Designing a Minibinder Against Lumazine Synthase

The target was bacterial 6,7-dimethyl-8-ribityllumazine synthase, an enzyme of riboflavin biosynthesis.

Target sequence: MKPSEAKIGIVVARFNEVITSRLASGARNLLLRRGVKAENIIEIEVSGSFETPLAAQLLIDQKKVHGIVALGAVIKGATDHYNYVCSATSSGLMNVQLSRSVPVCFGILTCDTMEQAIDRAGGKAGNKGADVADTVLEMIMLKSSLLGNSFL

The site spanned helical surface and neighbouring loops, mixing hydrophobic side chains, charged groups and exposed backbone. A helical minibinder of 67 residues was modelled against it.

Starting binder sequence: SDDDEADLSPEQRELVDLFLAIQFGGADGGASIEDNIRDNRRASELMDKFSEEEFEKVEVVLKRKQQ

All structures were computed rather than measured, as was every verdict on whether a change strengthened, weakened or maintained binding. Each variant was made from the best design so far, called the baseline, and compared with it.

The first variant was G26N+E59R. Binder G26, in helix 2, had no steady contact, while E59, in helix 4, lay near the target's acidic E115 and D119. Predicted affinity was higher, and both replacements entered the baseline. N26 found no partner, but R59 formed salt bridges with both acids, despite lying against target K124, which now paired with binder E56. Turning repulsion into attraction probably helped, although E59R was not tested alone.

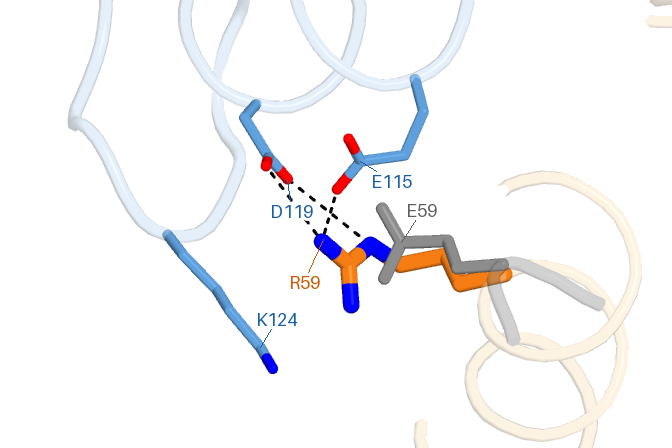
Binder replacement E59R, with the old side chain in gray, the new one in orange and target E115, D119 and K124 in blue. In every panel, a dashed line is a polar contact in that particular model; the discussion ignores those that don't recur across predictions.

F55L+R59Q+L62V altered helix 4, where F55 touched target I118, R59 held its salt bridges and L62 rested on target E115. The modelled interface deteriorated, so the baseline stood. L55 and V62 made no lasting contact, and Q59 only grazed target I118. Shorter side chains and the loss of charge may both have loosened this helix's hold.

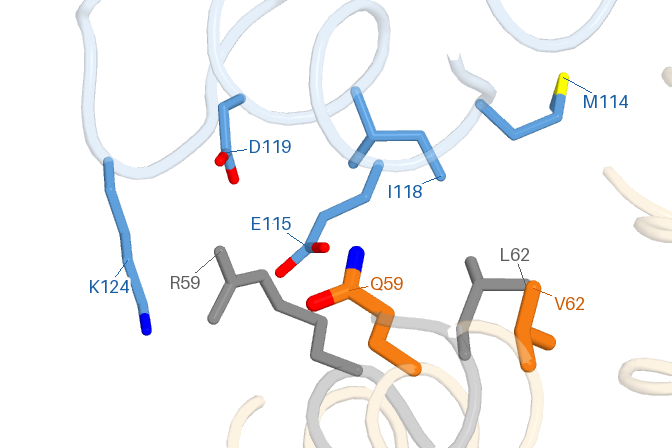
R59Q+L62V with target M114, E115, I118, D119 and K124.

I22V+Q23Y changed helix 2. Binder I22 touched target M114, while Q23 lay against target I75 and T113 and hydrogen-bonded to the backbone of K76, D112 and M114. This variant was a poorer predicted binder and was dropped. V22 still reached target M114, and Y23 touched target I75 and M114, but the backbone bonds vanished. A glutamine amide can donate and accept hydrogen bonds in a compact arrangement that tyrosine apparently could not reproduce.

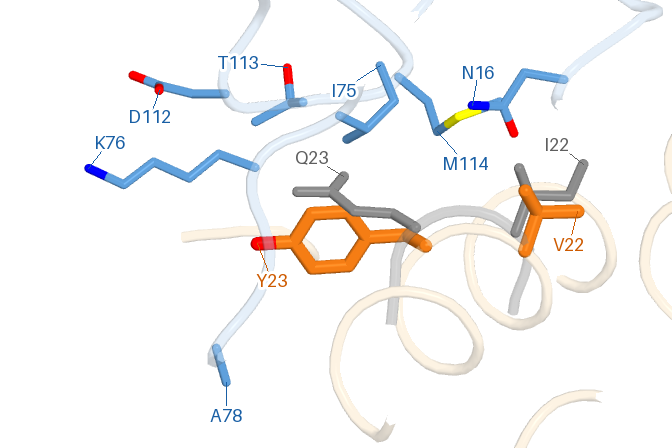
I22V+Q23Y with target residues including I75, K76, D112 and M114.

In F24Y+N36W, the original binder F24 lay on target G77, and N36, in helix 3, on target F15. Predicted binding was weaker, and neither replacement was kept. Y24 retained its contact and W36 spread across target R14, F15 and N16, while binder R59 stopped touching target K124. These contacts did not clearly explain the decline.

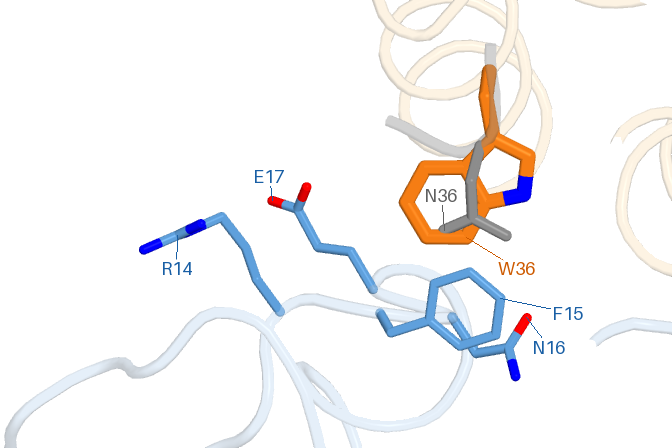
N36W beside target R14, F15, N16 and E17.

F24Y+S44W+E56Q replaced F24 again, along with S44, which hydrogen-bonded to target R22, and E56, the partner of target K124. Predicted affinity was far lower, and the baseline was retained. The variant could not be placed reliably on the target. Tryptophan may have been too bulky for the serine's place on helix 3, but the other replacements could have contributed.

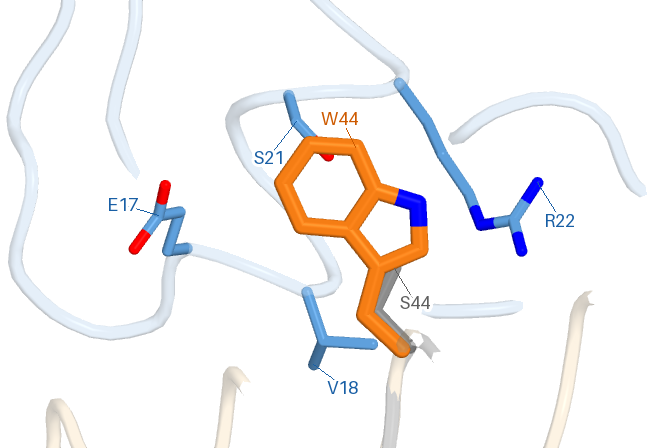
S44W with target E17, V18, S21 and R22.

F19Y+F24Y added a hydroxyl to two rings in helix 2. F19 sat on the target's hydrophobic V18, M114 and I118, and F24 on target G77. The pair was predicted to diminish binding and was discarded. Y19 kept the same neighbours, but Y24 lost its contact and binder Q66 lost a bond to the backbone of target M114. A polar hydroxyl on a hydrophobic patch was one plausible cost.

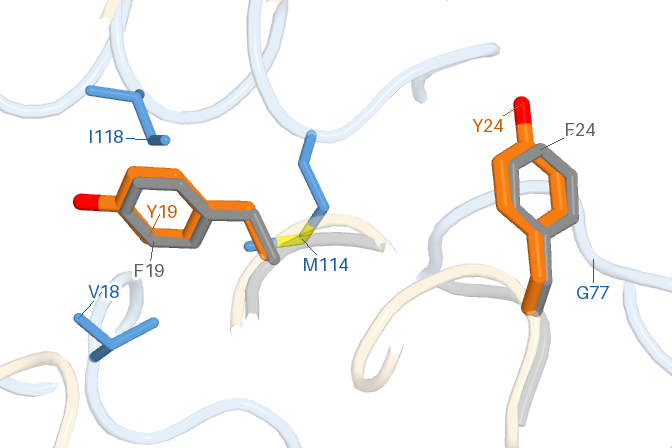
F19Y+F24Y with target V18, G77, M114 and I118.

F19L+Q66L replaced that same F19 together with Q66, in helix 4, which touched target T113 and bonded to the M114 backbone. The modelled interface improved, making this the new baseline. L19 touched only target I118, and L66 stayed on target T113 without the hydrogen bond. Elsewhere, binder N26 gained contact with target F15 and a bond to N16, while binder Q23 let go of target I75 and K76. The benefit may have come from helix 2 settling differently, and could not be assigned to either leucine.

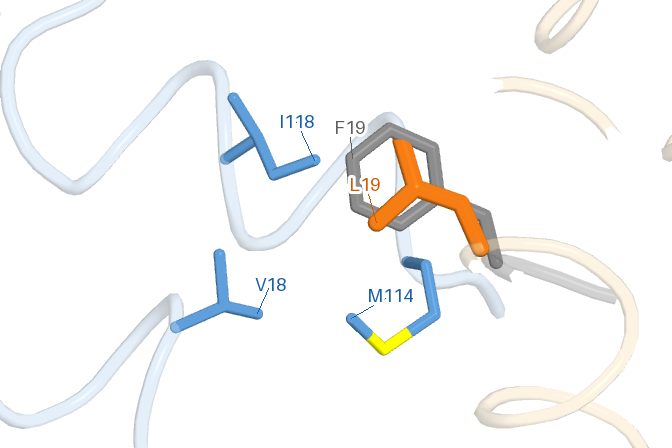
F19L beside target V18, M114 and I118.

Next came N40D+L62Y. Binder N40, in helix 3, nestled against target N16, E17 and V18 and bonded to the backbone of the latter two, while L62 touched target E115. Predicted binding was much weaker, with no dependable model of the complex, and the variant was set aside. Aspartate lacks the amide's hydrogen-bond donor and would bring negative charge beside target E17, a likely penalty, though the larger Y62 might also have interfered.

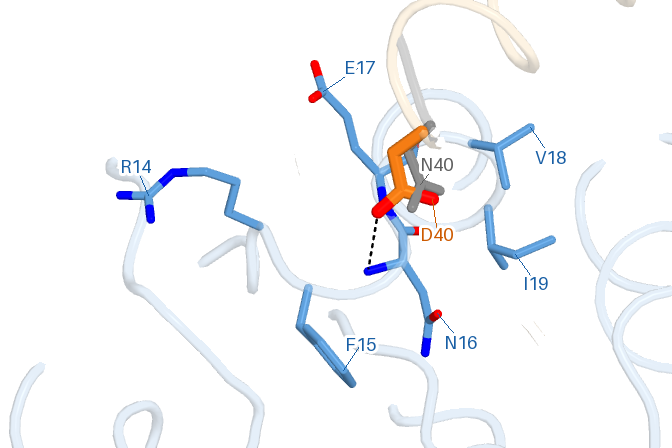
N40D with target residues R14 through I19.

G29P+I33R involved a binder loop glycine with no regular partner and a helix 3 isoleucine that just brushed target S47. The result was a better predicted binder, and both replacements were carried forward. R33 hydrogen-bonded to target S47, although binder I37 lost contact with target R14. P29 remained off the target. The new bond, a loop stiffened by proline, or both could account for the gain.

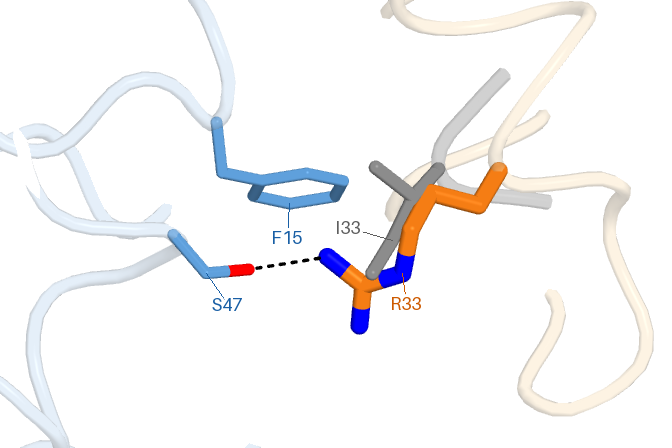
I33R near target F15 and S47.

Q23M+R59K replaced the glutamine bonded to the backbone of target D112 and M114, and the arginine paired with target E115. The modelled interface deteriorated sharply, leaving the baseline unchanged. No trustworthy binding arrangement emerged. Methionine cannot supply the amide's hydrogen bonds, which seemed the likelier problem, although lysine also has less reach than arginine.

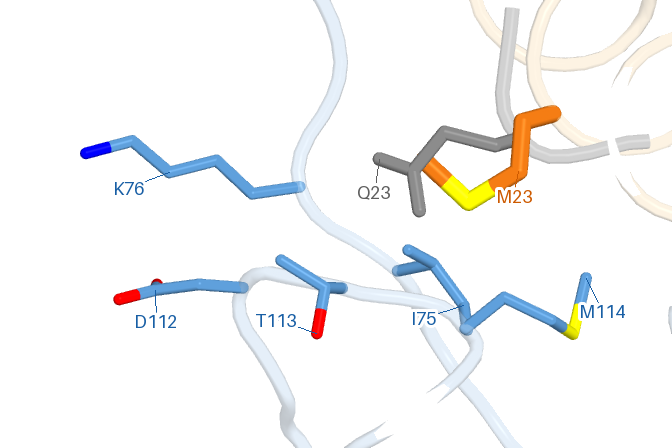
Q23M with target I75, K76, D112, T113 and M114.

Q23S+M47F changed that glutamine again, along with helix 3 residue M47, which lay against target R22 and I118. Predicted affinity was much lower, and the variant was rejected. F47 kept both neighbours, but S23 scarcely reached target M114 and made no backbone bonds, and binder L66 left target T113. Serine is polar but was probably too short to span the gap.

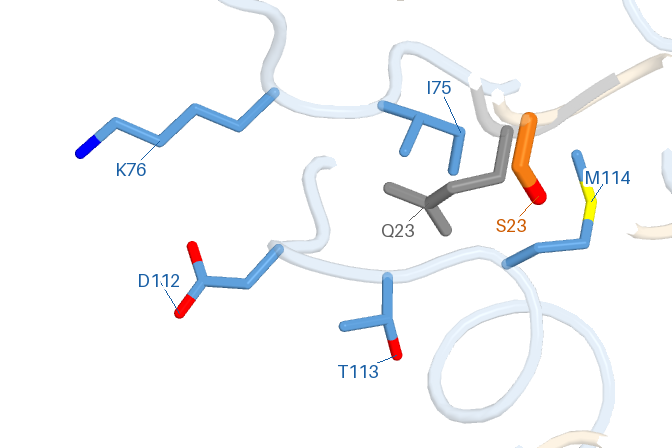
Q23S with target I75, K76, D112, T113 and M114.

In N26K+L66Q, the outgoing N26 touched target F15 and I75 and bonded to N16, while L66 touched target T113. Predicted binding was weaker, so both residues stayed. K26 made no stable contact, Q66 remained on target T113, and binder N36 lost target F15. Binder Q23 regained target I75 and K76, and R59 its bridge to target D119, but these apparently did not offset the losses around position 26.

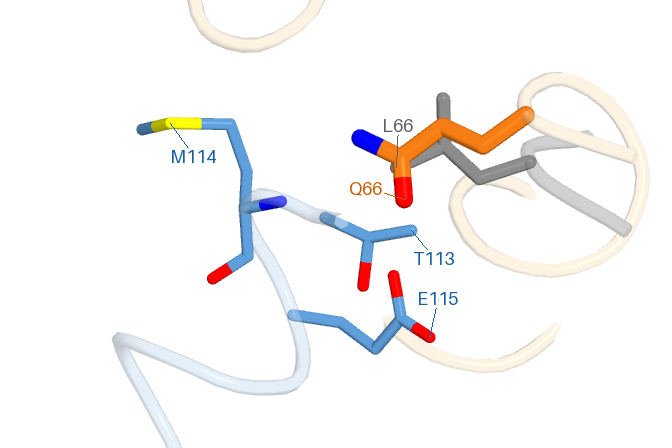
L66Q beside target T113, M114 and E115.

A27V+N36Y+L66Y spanned three binder helices. A27 skimmed target G77 and A78, N36 touched target F15, and L66 touched target T113. This was a far poorer predicted binder and was not kept. Both tyrosines preserved the packing and added hydrogen bonds, Y36 to target N16 and Y66 to the target's M114 backbone. However, V27 had no steady contact and binder N26 lost all its partners. The new bonds may have come at the expense of more useful interactions.

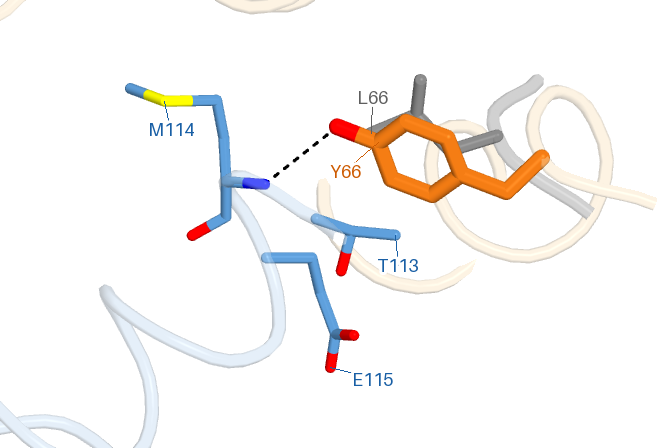
L66Y beside target T113, M114 and E115.

A31M+N36F changed a binder loop alanine that had no persistent contact, and the asparagine on target F15. The pair was predicted to boost binding and joined the baseline. M31 did not engage the target, while F36 lay against target F15 and N16. A plain aromatic ring plausibly suited the target's phenylalanine. Tryptophan and tyrosine had appeared here in poorer variants, but with different companions, so the three rings were never compared cleanly.

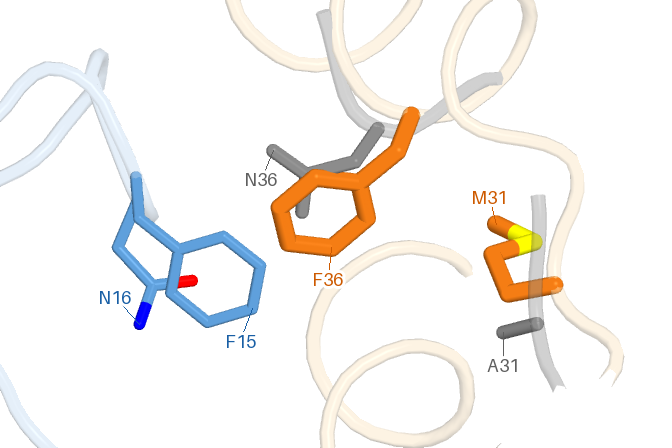
A31M+N36F with target F15 and N16.

I22K+L62H put polar side chains where binder I22 touched target M114 and binder L62 touched target E115. Predicted binding was far weaker, and the baseline held. The variant's position on the target was uncertain, so its contacts could not be read. A charge against the methionine, and the loss of leucine's nonpolar surface, were both possible causes.

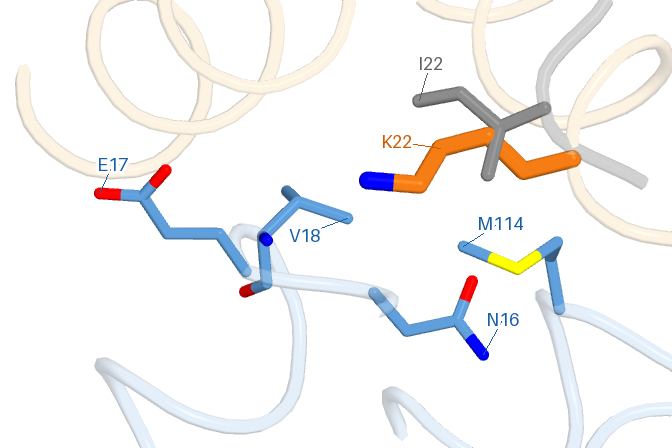
I22K laid onto the baseline's pose, with target N16, E17, V18 and M114.

In D17N+I37R+F55I, binder D17 in helix 2 and I37 in helix 3 lacked steady contacts, while F55 rested on target I118. Predicted affinity was higher, and all three replacements were adopted. Binder N17 stayed clear of the target, R37 lay against target R14 despite their like charges, and I55 only grazed target R22 and I118. Binder R59 gained packing with target D119, but E56 also approached that acid, and F36 lost target N16. This mixed picture offered no clear explanation.

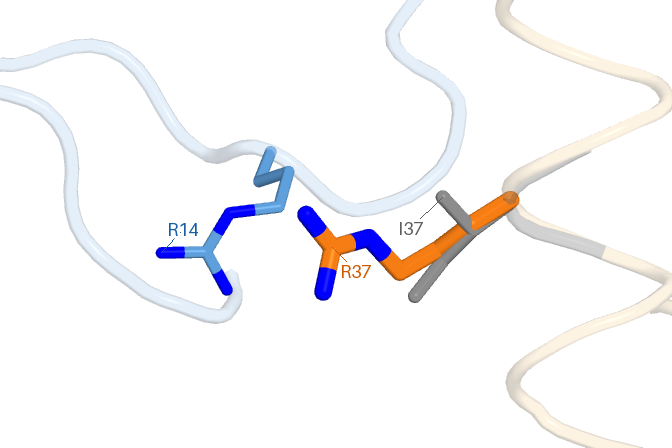
I37R beside target R14.

L19V+L62P+L66V replaced three binder leucines: L19 on target V18 and I118, L62 on target M114 and E115, and L66 on target T113. The combination was predicted to diminish binding greatly, gave no reliable complex and was dropped. Proline probably disrupted helix 4, and valine is both shorter than leucine and less suited to helices.

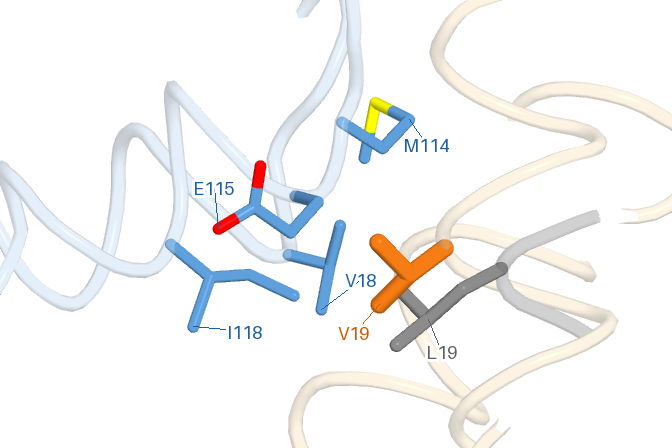
L19V laid onto the baseline's pose, with target V18, M114, E115 and I118.

The best design overall was therefore D17N+F19L+G26N+G29P+A31M+I33R+N36F+I37R+F55I+E59R+Q66L. It was a far better predicted binder than the starting design, and its interface was modelled with confidence.

Final binder sequence: SDDDEADLSPEQRELVNLLLAIQFGNADPGMSREDFRRDNRRASELMDKFSEEEIEKVRVVLKRKLQ

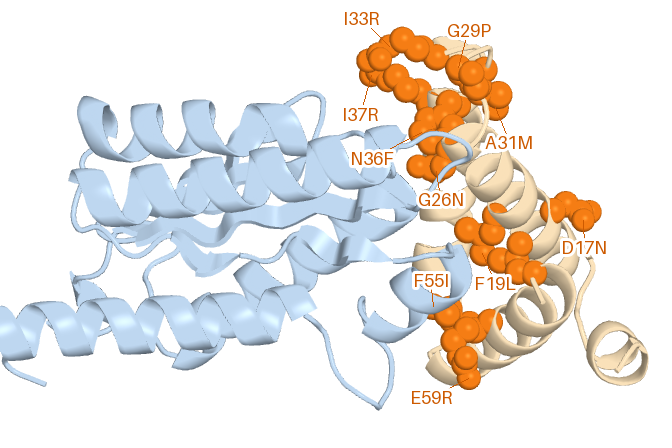
The final complex, with the target in pale blue, the binder in pale orange and side chains that differ from the start as orange spheres.

Because replacements always came in groups, the preferences of single positions remained inferences. The predictions favored nonpolar side chains over the target's V18, M114 and I118, supplied by binder L19, I22, A43, M47 and L62, with L66 on target T113 and F36 on target F15. Around this packing they favored neutral amides: binder Q23 for the backbone of target D112 and M114, N40 for the backbone of target E17 and V18, and N26 for target N16. The target's acids were met by arginines, with binder R59 facing target E115 and D119, and the unchanged R41 facing target E17.

The predictions disfavored variants that gave up those amides, put a large ring at binder position 44, introduced charge at 22 or 40, or replaced the leucine at 62. Extra contacts from larger side chains were no guarantee of stronger predicted binding, particularly when existing hydrogen bonds were lost in exchange.